# Mutations on a Three-Helix Minibinder for a Mycobacterial NTF2-Family Protein

The target is a nuclear transport factor 2 family protein from *Mycobacterium* sp., and the sequence shown may be one domain of it. The site poses a problem of small features. Its helices offer short side chains (Ser53, Ala54, Ala56, Thr57, Thr58, Ser61) among a few larger apolar ones (Leu21, Pro22, Leu25, Leu60, Leu62). A binder must fill shallow apolar ground without stranding the hydroxyl groups, and it must also deal with His49 and, in a loop, the positively charged Arg91. Nothing here has been tested at the bench: the structures, and every effect on binding, are a model's predictions.

Target sequence: MSSDGVRTVSDFYRAFARADLPACLALLADDVVLEPAGSLPYSGTAVGHAGFSATATTMLSLLSRAEPVDWVIDDAGEIVVATSTGTFTSRATGQTLTTPVVEHFWVTDGQIHRIDAYYKDPKSLAPLFDGSAE

The binder is a 66-residue minibinder that meets this site with helix 1 and helix 3.

Starting design: NNEDGGLTEEEAATLIQKSVIEVVDIVQKKKVPPDKIEDVIEDVFRRRGAPPSVVRAARAILRRVL

Predicted complex (target, then binder):
Amino acid sequence: MSSDGVRTVSDFYRAFARADLPACLALLADDVVLEPAGSLPYSGTAVGHAGFSATATTMLSLLSRAEPVDWVIDDAGEIVVATSTGTFTSRATGQTLTTPVVEHFWVTDGQIHRIDAYYKDPKSLAPLFDGSAE
Amino acid sequence: NNEDGGLTEEEAATLIQKSVIEVVDIVQKKKVPPDKIEDVIEDVFRRRGAPPSVVRAARAILRRVL
Repeated sequence: MSSDGVRTVSDFYRAFARADLPACLALLADDVVLEPAGSLPYSGTAVGHAGFSATATTMLSLLSRAEPVDWVIDDAGEIVVATSTGTFTSRATGQTLTTPVVEHFWVTDGQIHRIDAYYKDPKSLAPLFDGSAE
Repeated sequence: NNEDGGLTEEEAATLIQKSVIEVVDIVQKKKVPPDKIEDVIEDVFRRRGAPPSVVRAARAILRRVL
């Protein structure tokens, strides 16, 4: 089992947690595909560095905090599986809500080619986006 | 490859992000009326020196969140 995938995802989570977009992009393949969780203002398939950057920017324009907390990262062979407490704070109101998150990463040669994100309860986050056009 | 202004990919992405966050922050905190939002957008892009490709990308995001 390659520790390269676990280290790559761990580095990505650390960069994402500190809102370091250049560091995130350095770990993403040029053709990366991101499938965010559904039913959120930042949902929808995102492709490439431009797509990832647009999704991340949408998140941070609405949320002052959007991070995995207490993550566990496991190499499942074909994918790397990350589990965490997704922790989100509204930029507009300061309210913080959490939901369990699972993400599947496809990693080749230290580069992430695909991320599928699953929130246990995306509906529970709806109050964070009150007053936003959706 | 469509970068204006000589920015690297990472510099452009950062400028887009910071520009969008600032626009949304101003509009929300100052309760900018809809007919003045464009003035805020143009002022932020001018102050940050955003080249046309950054402006286009940032506007696409702002359309989703404003």

In the starting model, helix 1 of the binder supplies most of the interface. Glu9 hydrogen-bonds to target His49, Glu10 packs against Pro22, and Ala13 and Gln17 lie against Leu21, with Gln17 also on Thr57. Further along, Val20 meets Thr57, Ile21 meets Leu60, and Val24 meets Ser61. From helix 3, Ile61 covers Ala54, Thr57 and Thr58, the Arg64 side chain hydrogen-bonds to the target backbone at Pro41 and Ser43, and Val65 rests on Leu62. Each trial below is compared with the incumbent, the best design up to that point.

## Trial 1: E9A and V65I

This trial joins E9A, early in helix 1, with V65I, near the end of helix 3. The pair comes out behind in the prediction, and the starting design remains the incumbent. Glu9 loses its hydrogen bond and its packing on target His49, and Ala9 has no steady contact in their place. Ile65 keeps Leu62 and adds Thr58, while the unchanged Ile21 gains Ser61. The likely reason is that alanine has no polar group to offer the histidine, a loss the extra apolar contact does not appear to repay.

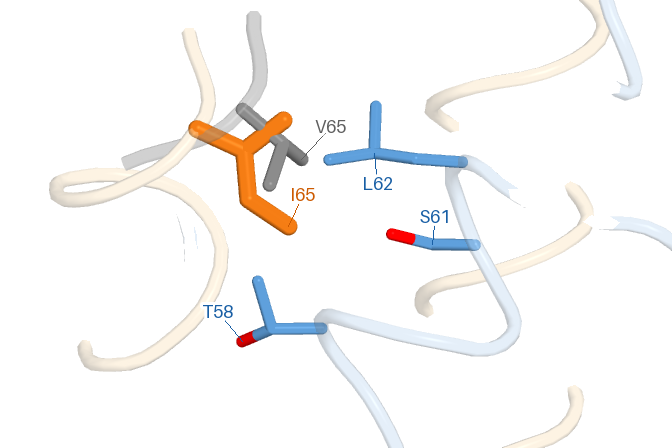
Close-up of V65I near target residues Thr58, Ser61 and Leu62, with the old side chain gray, the new one orange and the target blue. Each close-up shows one of several predicted models, with close polar atoms joined by dashes; a bond that most other predictions lack is treated as absent in the text.

## Trial 2: Q17F and Q28N

Here Q17F, in the middle of helix 1, is paired with Q28N, toward that helix's end. The prediction puts the double mutant ahead, so both mutations carry forward. Gln17 packs on target Leu21 and Thr57; Phe17 keeps both and reaches Ala19 and Leu60 as well. Residue 28 touches Ala92 only lightly before and after. Ile21 also gains Ser61, and Val65 gains Thr58. A large aromatic ring probably suits this apolar patch better than an amide does, although the two mutations are not tested apart.

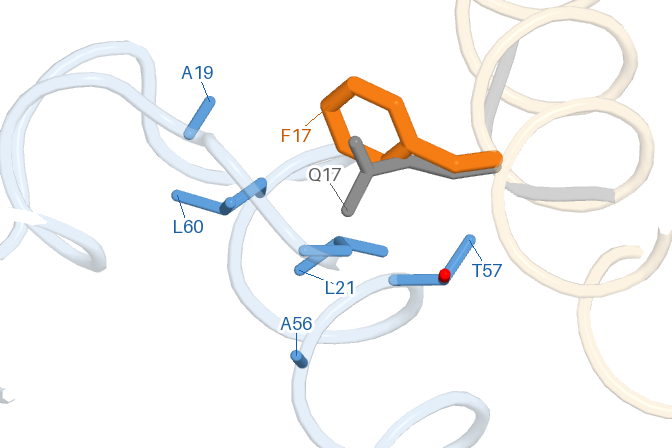
Close-up of Q17F with target residues Ala19, Leu21, Ala56, Thr57 and Leu60.

## Trial 3: E9D and E10M

Two neighbors at the start of helix 1 change together: E9D and E10M. The result falls far behind in the prediction, and the incumbent stands. Asp9 keeps the negative charge of Glu9 but not its contact with target His49. Met10, by contrast, gains apolar surface, holding Pro22 and adding Leu25 and Ala26. Aspartate's shorter side chain may explain the lost histidine contact. Since the mutations arrive together, the share owed to Met10 is unknown.

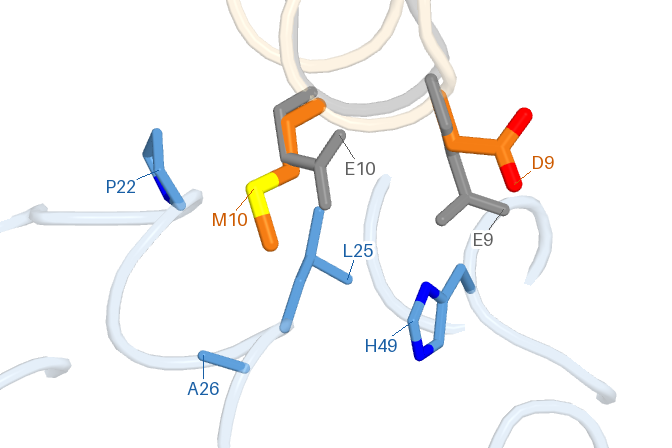
Close-up of E10M and E9D with target residues Pro22, Leu25, Ala26 and His49.

## Trial 4: A13S and I61M

A13S in helix 1 is combined with I61M in helix 3. Far behind is where this pair comes out in the prediction, and neither mutation is kept. In the incumbent, Ala13 makes only light contact with target Leu21, Leu25 and Ser53, while Ile61 packs on Ala54, Thr57 and Thr58. The model does not place the mutant reliably, so there are no new contacts to compare. One possibility is that methionine's long, flexible chain fits these small residues less well than compact isoleucine, but the contacts cannot confirm it.

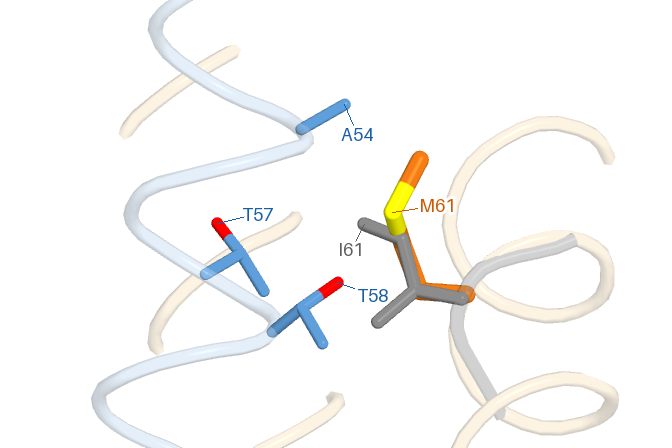
Close-up of I61M with target residues Ala54, Thr57 and Thr58.

## Trial 5: I21L and K30N

I21L sits in the second half of helix 1, and K30N follows near its end. Together they come out ahead in the prediction, and both join the incumbent. Ile21 packs on target Ser61 and Arg91, whereas Leu21 packs on Arg91 alone. Residue 30 has no steady contact with the target in either form. Leucine and isoleucine are equally apolar and differ only in shape, and the contact list does not grow, so the contacts leave this gain unexplained.

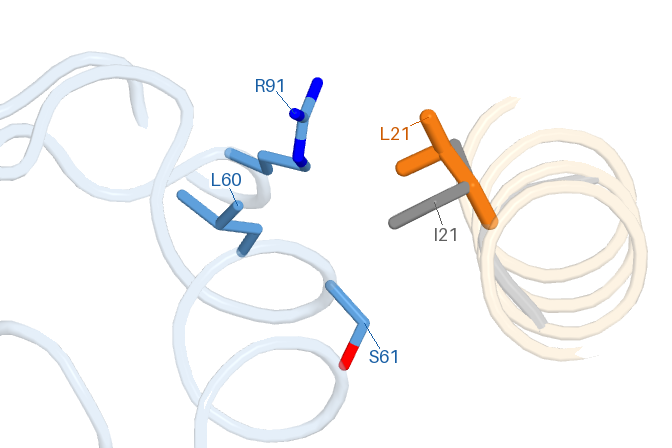
Close-up of I21L with target residues Leu60, Ser61 and Arg91.

## Trial 6: E10D and L21V

Both mutations, E10D and L21V, lie in helix 1. The prediction places them far behind, and the incumbent is unchanged. Asp10 leaves target Pro22, packs on Leu25 and hydrogen-bonds to His49, but Glu9 loses its own hydrogen bond and packing there, so one acid in effect replaces the other. Val21 trades Arg91 for Ser61. Valine is smaller than leucine and may fill the space at position 21 less completely; the trial does not separate that from the effect of Asp10.

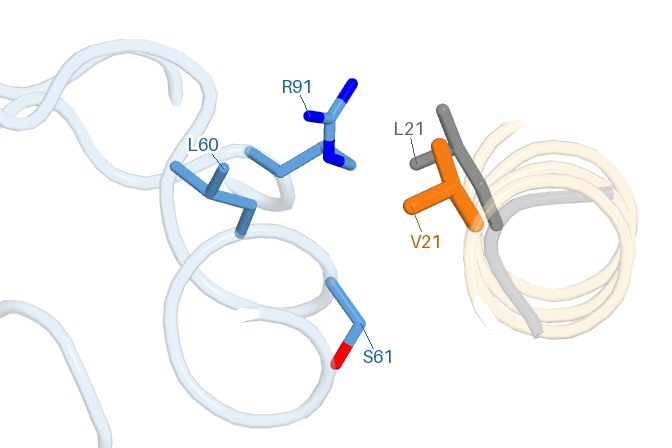
Close-up of L21V with target residues Leu60, Ser61 and Arg91.

## Trial 7: L21I and R64M

L21I restores the starting residue in helix 1, and R64M changes helix 3. Predicted binding comes out far behind, so Leu21 and Arg64 both stay. Ile21 still packs on target Arg91 and regains Ser61, which makes its contacts look sound. Met64 only grazes Thr58, and the side-chain hydrogen bonds from Arg64 to the backbone at Pro41 and Ser43 are gone. Methionine is uncharged and a poor hydrogen-bonding partner, which probably accounts for part of the loss.

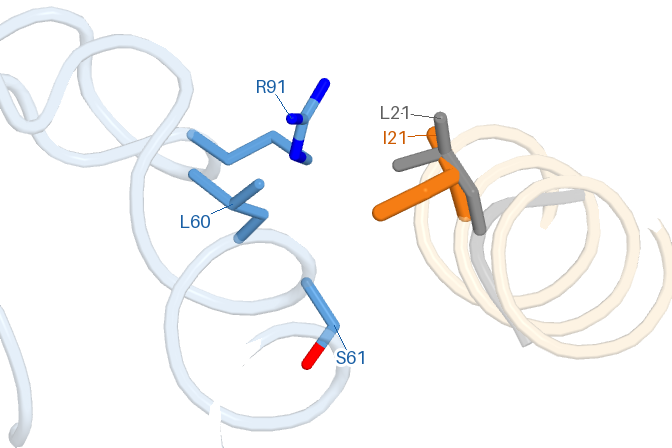
Close-up of L21I with target residues Leu60, Ser61 and Arg91.

## Trial 8: L21E and V65T

L21E puts a negative charge in helix 1, and V65T puts a hydroxyl group in helix 3. In the prediction this pair, too, lands far behind the incumbent, which is retained. Glu21 has only a light touch on target Arg91, despite the opposite charges, where Leu21 packs firmly. Thr65 gains a hydrogen bond to Ser61 and keeps Leu62 but gives up Thr58. A plausible reading is that glutamate pays to bury its charge near apolar surface without winning a salt bridge in return.

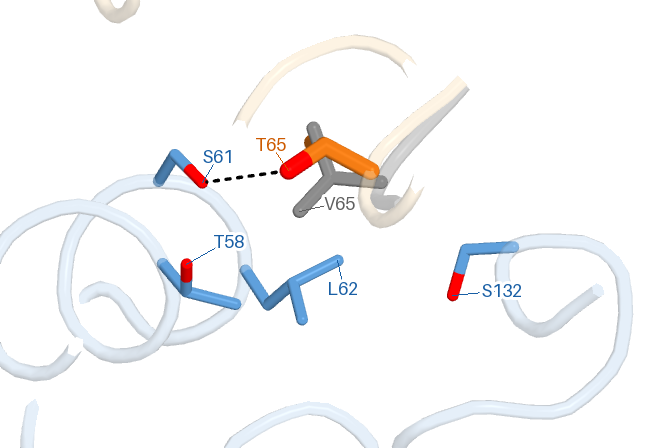
Close-up of V65T with target residues Thr58, Ser61, Leu62 and Ser132.

## Trial 9: F17Y and V20A

F17Y and V20A fall one helical turn apart in helix 1. They come out behind in the prediction, and the incumbent keeps Phe17 and Val20. Tyr17 holds the same four target residues as Phe17: Ala19, Leu21, Thr57 and Leu60. Ala20 is reduced to a light touch on Thr57 and Ser61, where Val20 packs on Thr57. The visible loss is therefore at position 20, where alanine is probably too small, though a cost from tyrosine's added hydroxyl cannot be excluded.

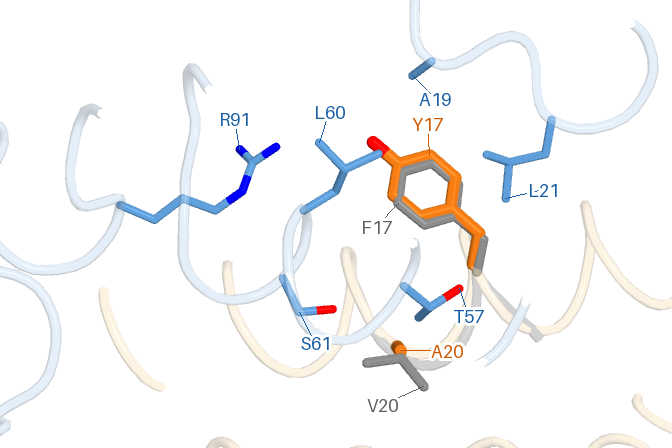
Close-up of F17Y and V20A with target residues Ala19, Leu21, Thr57, Leu60, Ser61 and Arg91.

## Trial 10: E9D and V20L

E9D returns, now alongside V20L, both in helix 1. The outcome is far behind in the prediction, and neither mutation is adopted. In the incumbent, Glu9 hydrogen-bonds to and packs on target His49, and Val20 packs on Thr57. The model gives no trustworthy placement for the mutant, so the fate of those contacts is unclear. Leucine is bulkier than valine and may crowd position 20, but this remains a guess.

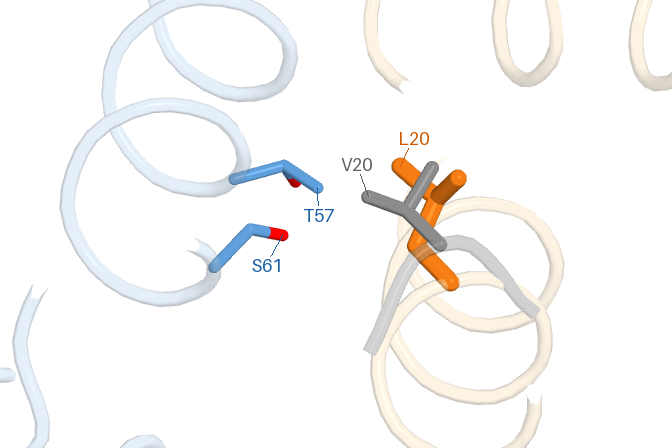
Close-up of V20L with target residues Thr57 and Ser61.

## Trial 11: E9R and V24I

E9R reverses a charge at the start of helix 1, and V24I enlarges an apolar side chain further along it. Once more the prediction sets the mutant far behind, and the incumbent holds. Arg9 gives up target His49 and forms a salt bridge with Asp30 instead. Ile24 touches Ser61 only lightly, where Val24 packs on it, although Leu21 picks up Ser61. The new salt bridge evidently does not offset the other changes, perhaps because positive arginine is a poorer neighbor for the histidine than glutamate is.

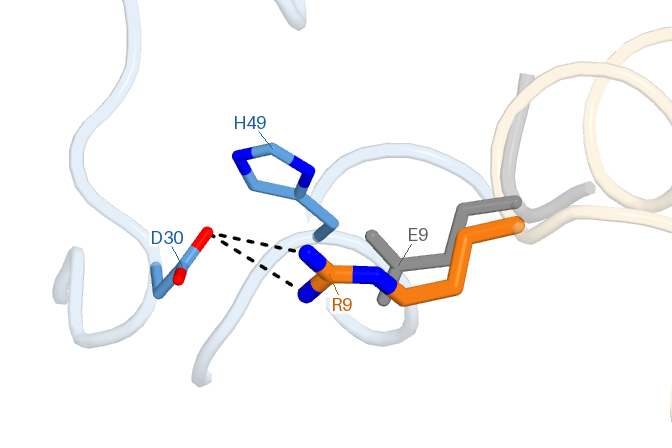
Close-up of E9R with target residues Asp30 and His49.

## Trial 12: F17V and R64A

F17V shortens the central side chain of helix 1, and R64A truncates the arginine in helix 3. Their combination finishes far behind in the prediction, and both original residues remain. Phe17 covers target Ala19, Leu21, Thr57 and Leu60, and the Arg64 side chain hydrogen-bonds to the backbone at Pro41 and Ser43. No dependable pose is predicted for the mutant. Both replacements are much smaller than what they replace, so lost contact on both helices is the likely cause, in unknown proportions.

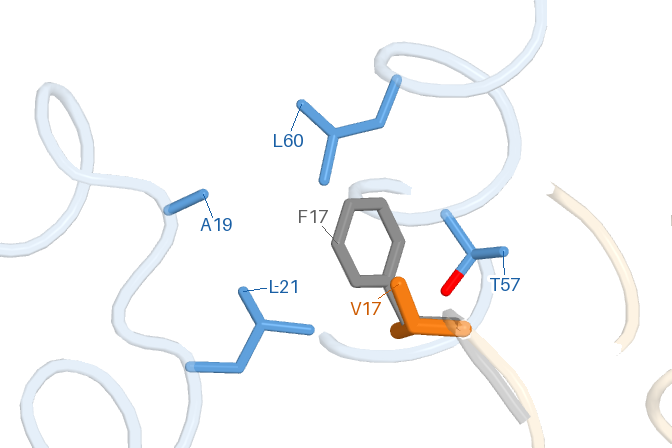
Close-up of F17V with target residues Ala19, Leu21, Thr57 and Leu60.

## Trial 13: E10D and I61F

E10D appears again in helix 1, this time with I61F in helix 3. The pair comes out ahead in the prediction and becomes part of the incumbent. Asp10 packs on target Leu25 and His49 and hydrogen-bonds to His49, while Glu9 loses its contacts there. Phe61 keeps Ala54 and Thr57 but not Thr58. Elsewhere, Thr14 gains Pro22, Phe17 gains Ala56, and Leu21 swaps Arg91 for Leu60. The aromatic ring may help by adding apolar surface on helix 3, but the trial cannot divide the credit.

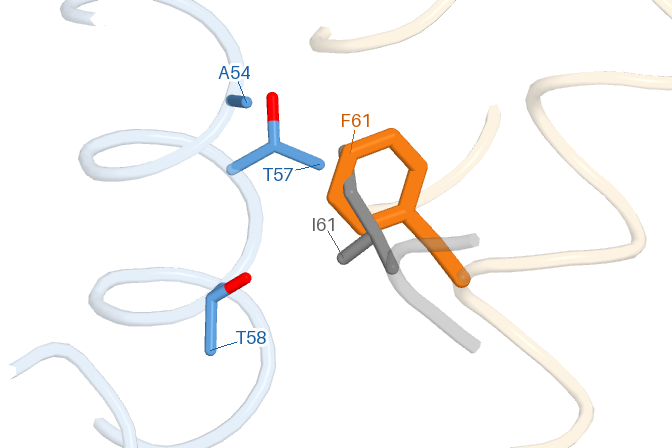
Close-up of I61F with target residues Ala54, Thr57 and Thr58.

## Trial 14: T14N and V65H

T14N, in helix 1, is tested with V65H, in helix 3. The prediction has them behind, so Thr14 and Val65 stay. Asn14 still packs on target Pro22, just as Thr14 does. Val65 packs on Ser61 and Leu62, but His65 only brushes Thr58 and Ser61 and loses Leu62; Phe61 gains Thr58. The weakened contact is at position 65, where polar histidine is probably a poorer match for leucine than valine is.

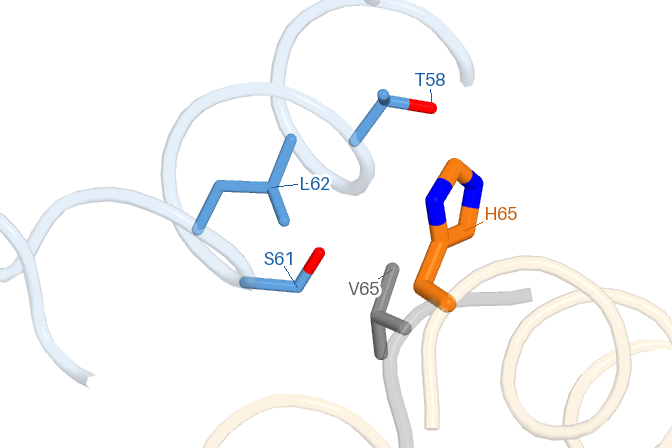
Close-up of V65H with target residues Thr58, Ser61 and Leu62.

## Trial 15: F17L and D25A

F17L and D25A both alter helix 1. This mutant drops far behind in the prediction, leaving the incumbent in place. Phe17 packs on target Ala19, Leu21, Ala56, Thr57 and Leu60, and Asp25 forms a salt bridge with Arg91. The mutant has no pose firm enough to read contacts from. Alanine carries no charge and cannot form that salt bridge, which may be one source of the loss; the smaller Leu17 may be another.

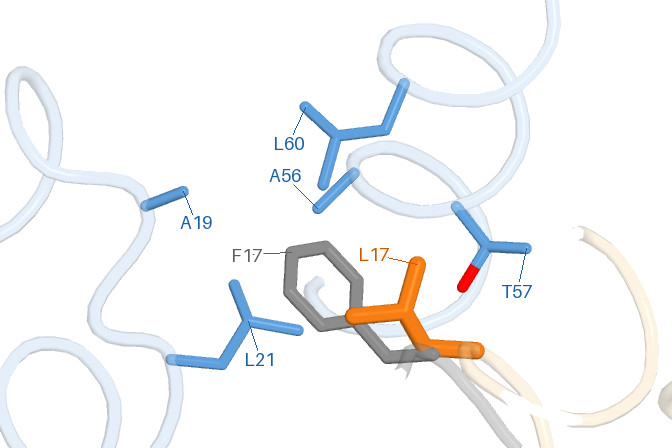
Close-up of F17L with target residues Ala19, Leu21, Ala56, Thr57 and Leu60.

## Trial 16: F17L and F61H

F17L is tried again, now with F61H in helix 3. The prediction again shows a design far behind, and both phenylalanines are retained. Leu17 keeps target Leu21, Thr57 and Leu60 but loses Ala19 and Ala56. His61 still packs on Ala54 and Thr57, and the Arg64 side chain gains a hydrogen bond to the Pro41 backbone. Meanwhile Val24 loses Ser61 and Arg91, and Asp25 loses its salt bridge with Arg91. Leucine's smaller size fits the shrunken contact at position 17, but the wider losses have no clear single origin.

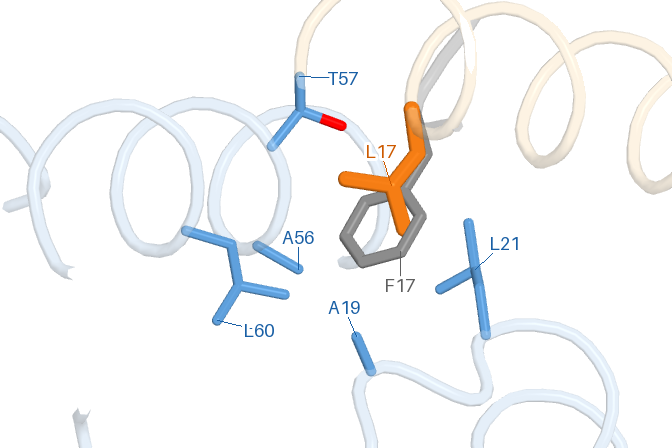
Close-up of F17L, from the trial with F61H, with target residues Ala19, Leu21, Ala56, Thr57 and Leu60.

## Trial 17: T14R and F17M

The mutations here are T14R and F17M, one helical turn apart in helix 1. They come out far behind in the prediction, and the incumbent is unchanged. Thr14 packs on target Pro22, and Phe17 covers its five-residue patch from Ala19 to Leu60. The model cannot settle on a pose for the mutant. Methionine lacks the aromatic ring and arginine brings a charge to a contact with proline; either could contribute, and the trial does not say which.

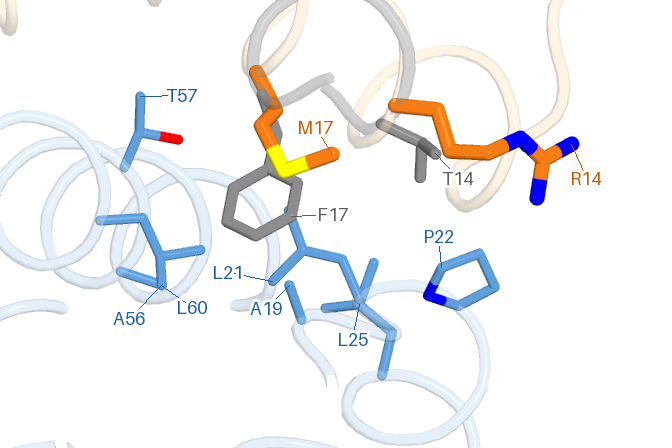
Close-up of F17M and T14R with target residues Ala19, Leu21, Pro22, Leu25, Ala56, Thr57 and Leu60.

## The Final Design

The best design overall is the incumbent set in trial 13. It carries E10D, Q17F, I21L, Q28N, K30N and I61F, and it comes out far ahead of the starting design in the prediction. The model places its interface with confidence.

Final design: NNEDGGLTEDEAATLIFKSVLEVVDIVNKNKVPPDKIEDVIEDVFRRRGAPPSVVRAARAFLRRVL

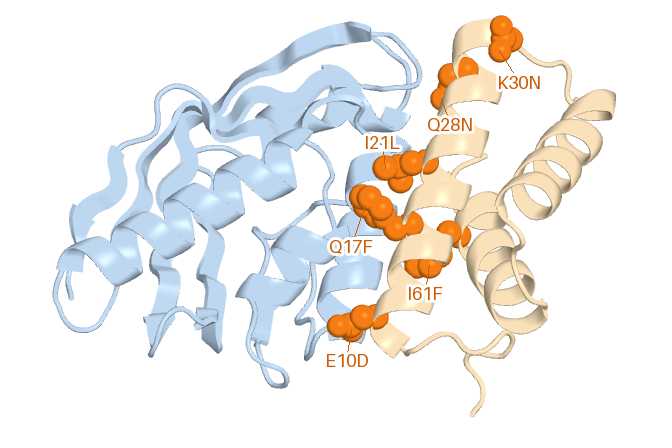
The whole final complex, with the target pale blue, the binder pale orange and the side chains that differ from the start shown as orange spheres.

## What This Target Wants from a Binder

The predictions favor an apolar core on helix 1 centered on Phe17, which lies against target Ala19, Leu21, Ala56, Thr57 and Leu60. Tyrosine, valine, leucine and methionine all come out behind there, though always with a second mutation. Beside it, Val20 is favored over both smaller alanine and larger leucine, and Leu21 over valine, isoleucine and glutamate, with the same caution.

On helix 3, phenylalanine at position 61 is the favored cover for Ala54 and Thr57; methionine and histidine appear only in losing pairs. Position 65 favors valine: isoleucine, threonine and histidine do not improve on it in the combinations tried.

Polar groups seem to pay where they have a definite partner. An acid near His49 is favored, supplied first by Glu9 and finally by Asp10, and Asp10 fares well only in the company of Phe61. Asp25 pairs with Arg91, and replacing it is predicted to be costly alongside F17L. Arg64 merits keeping too, though its backbone hydrogen bonds are absent from the final contacts.

What the predictions advise against is trimming the central aromatic, placing a charge at position 21, or trading away the acid near His49 without a replacement. A new contact alone is no guarantee: the salt bridge to Asp30 and the hydrogen bond to Ser61 both appear in designs that fall far behind.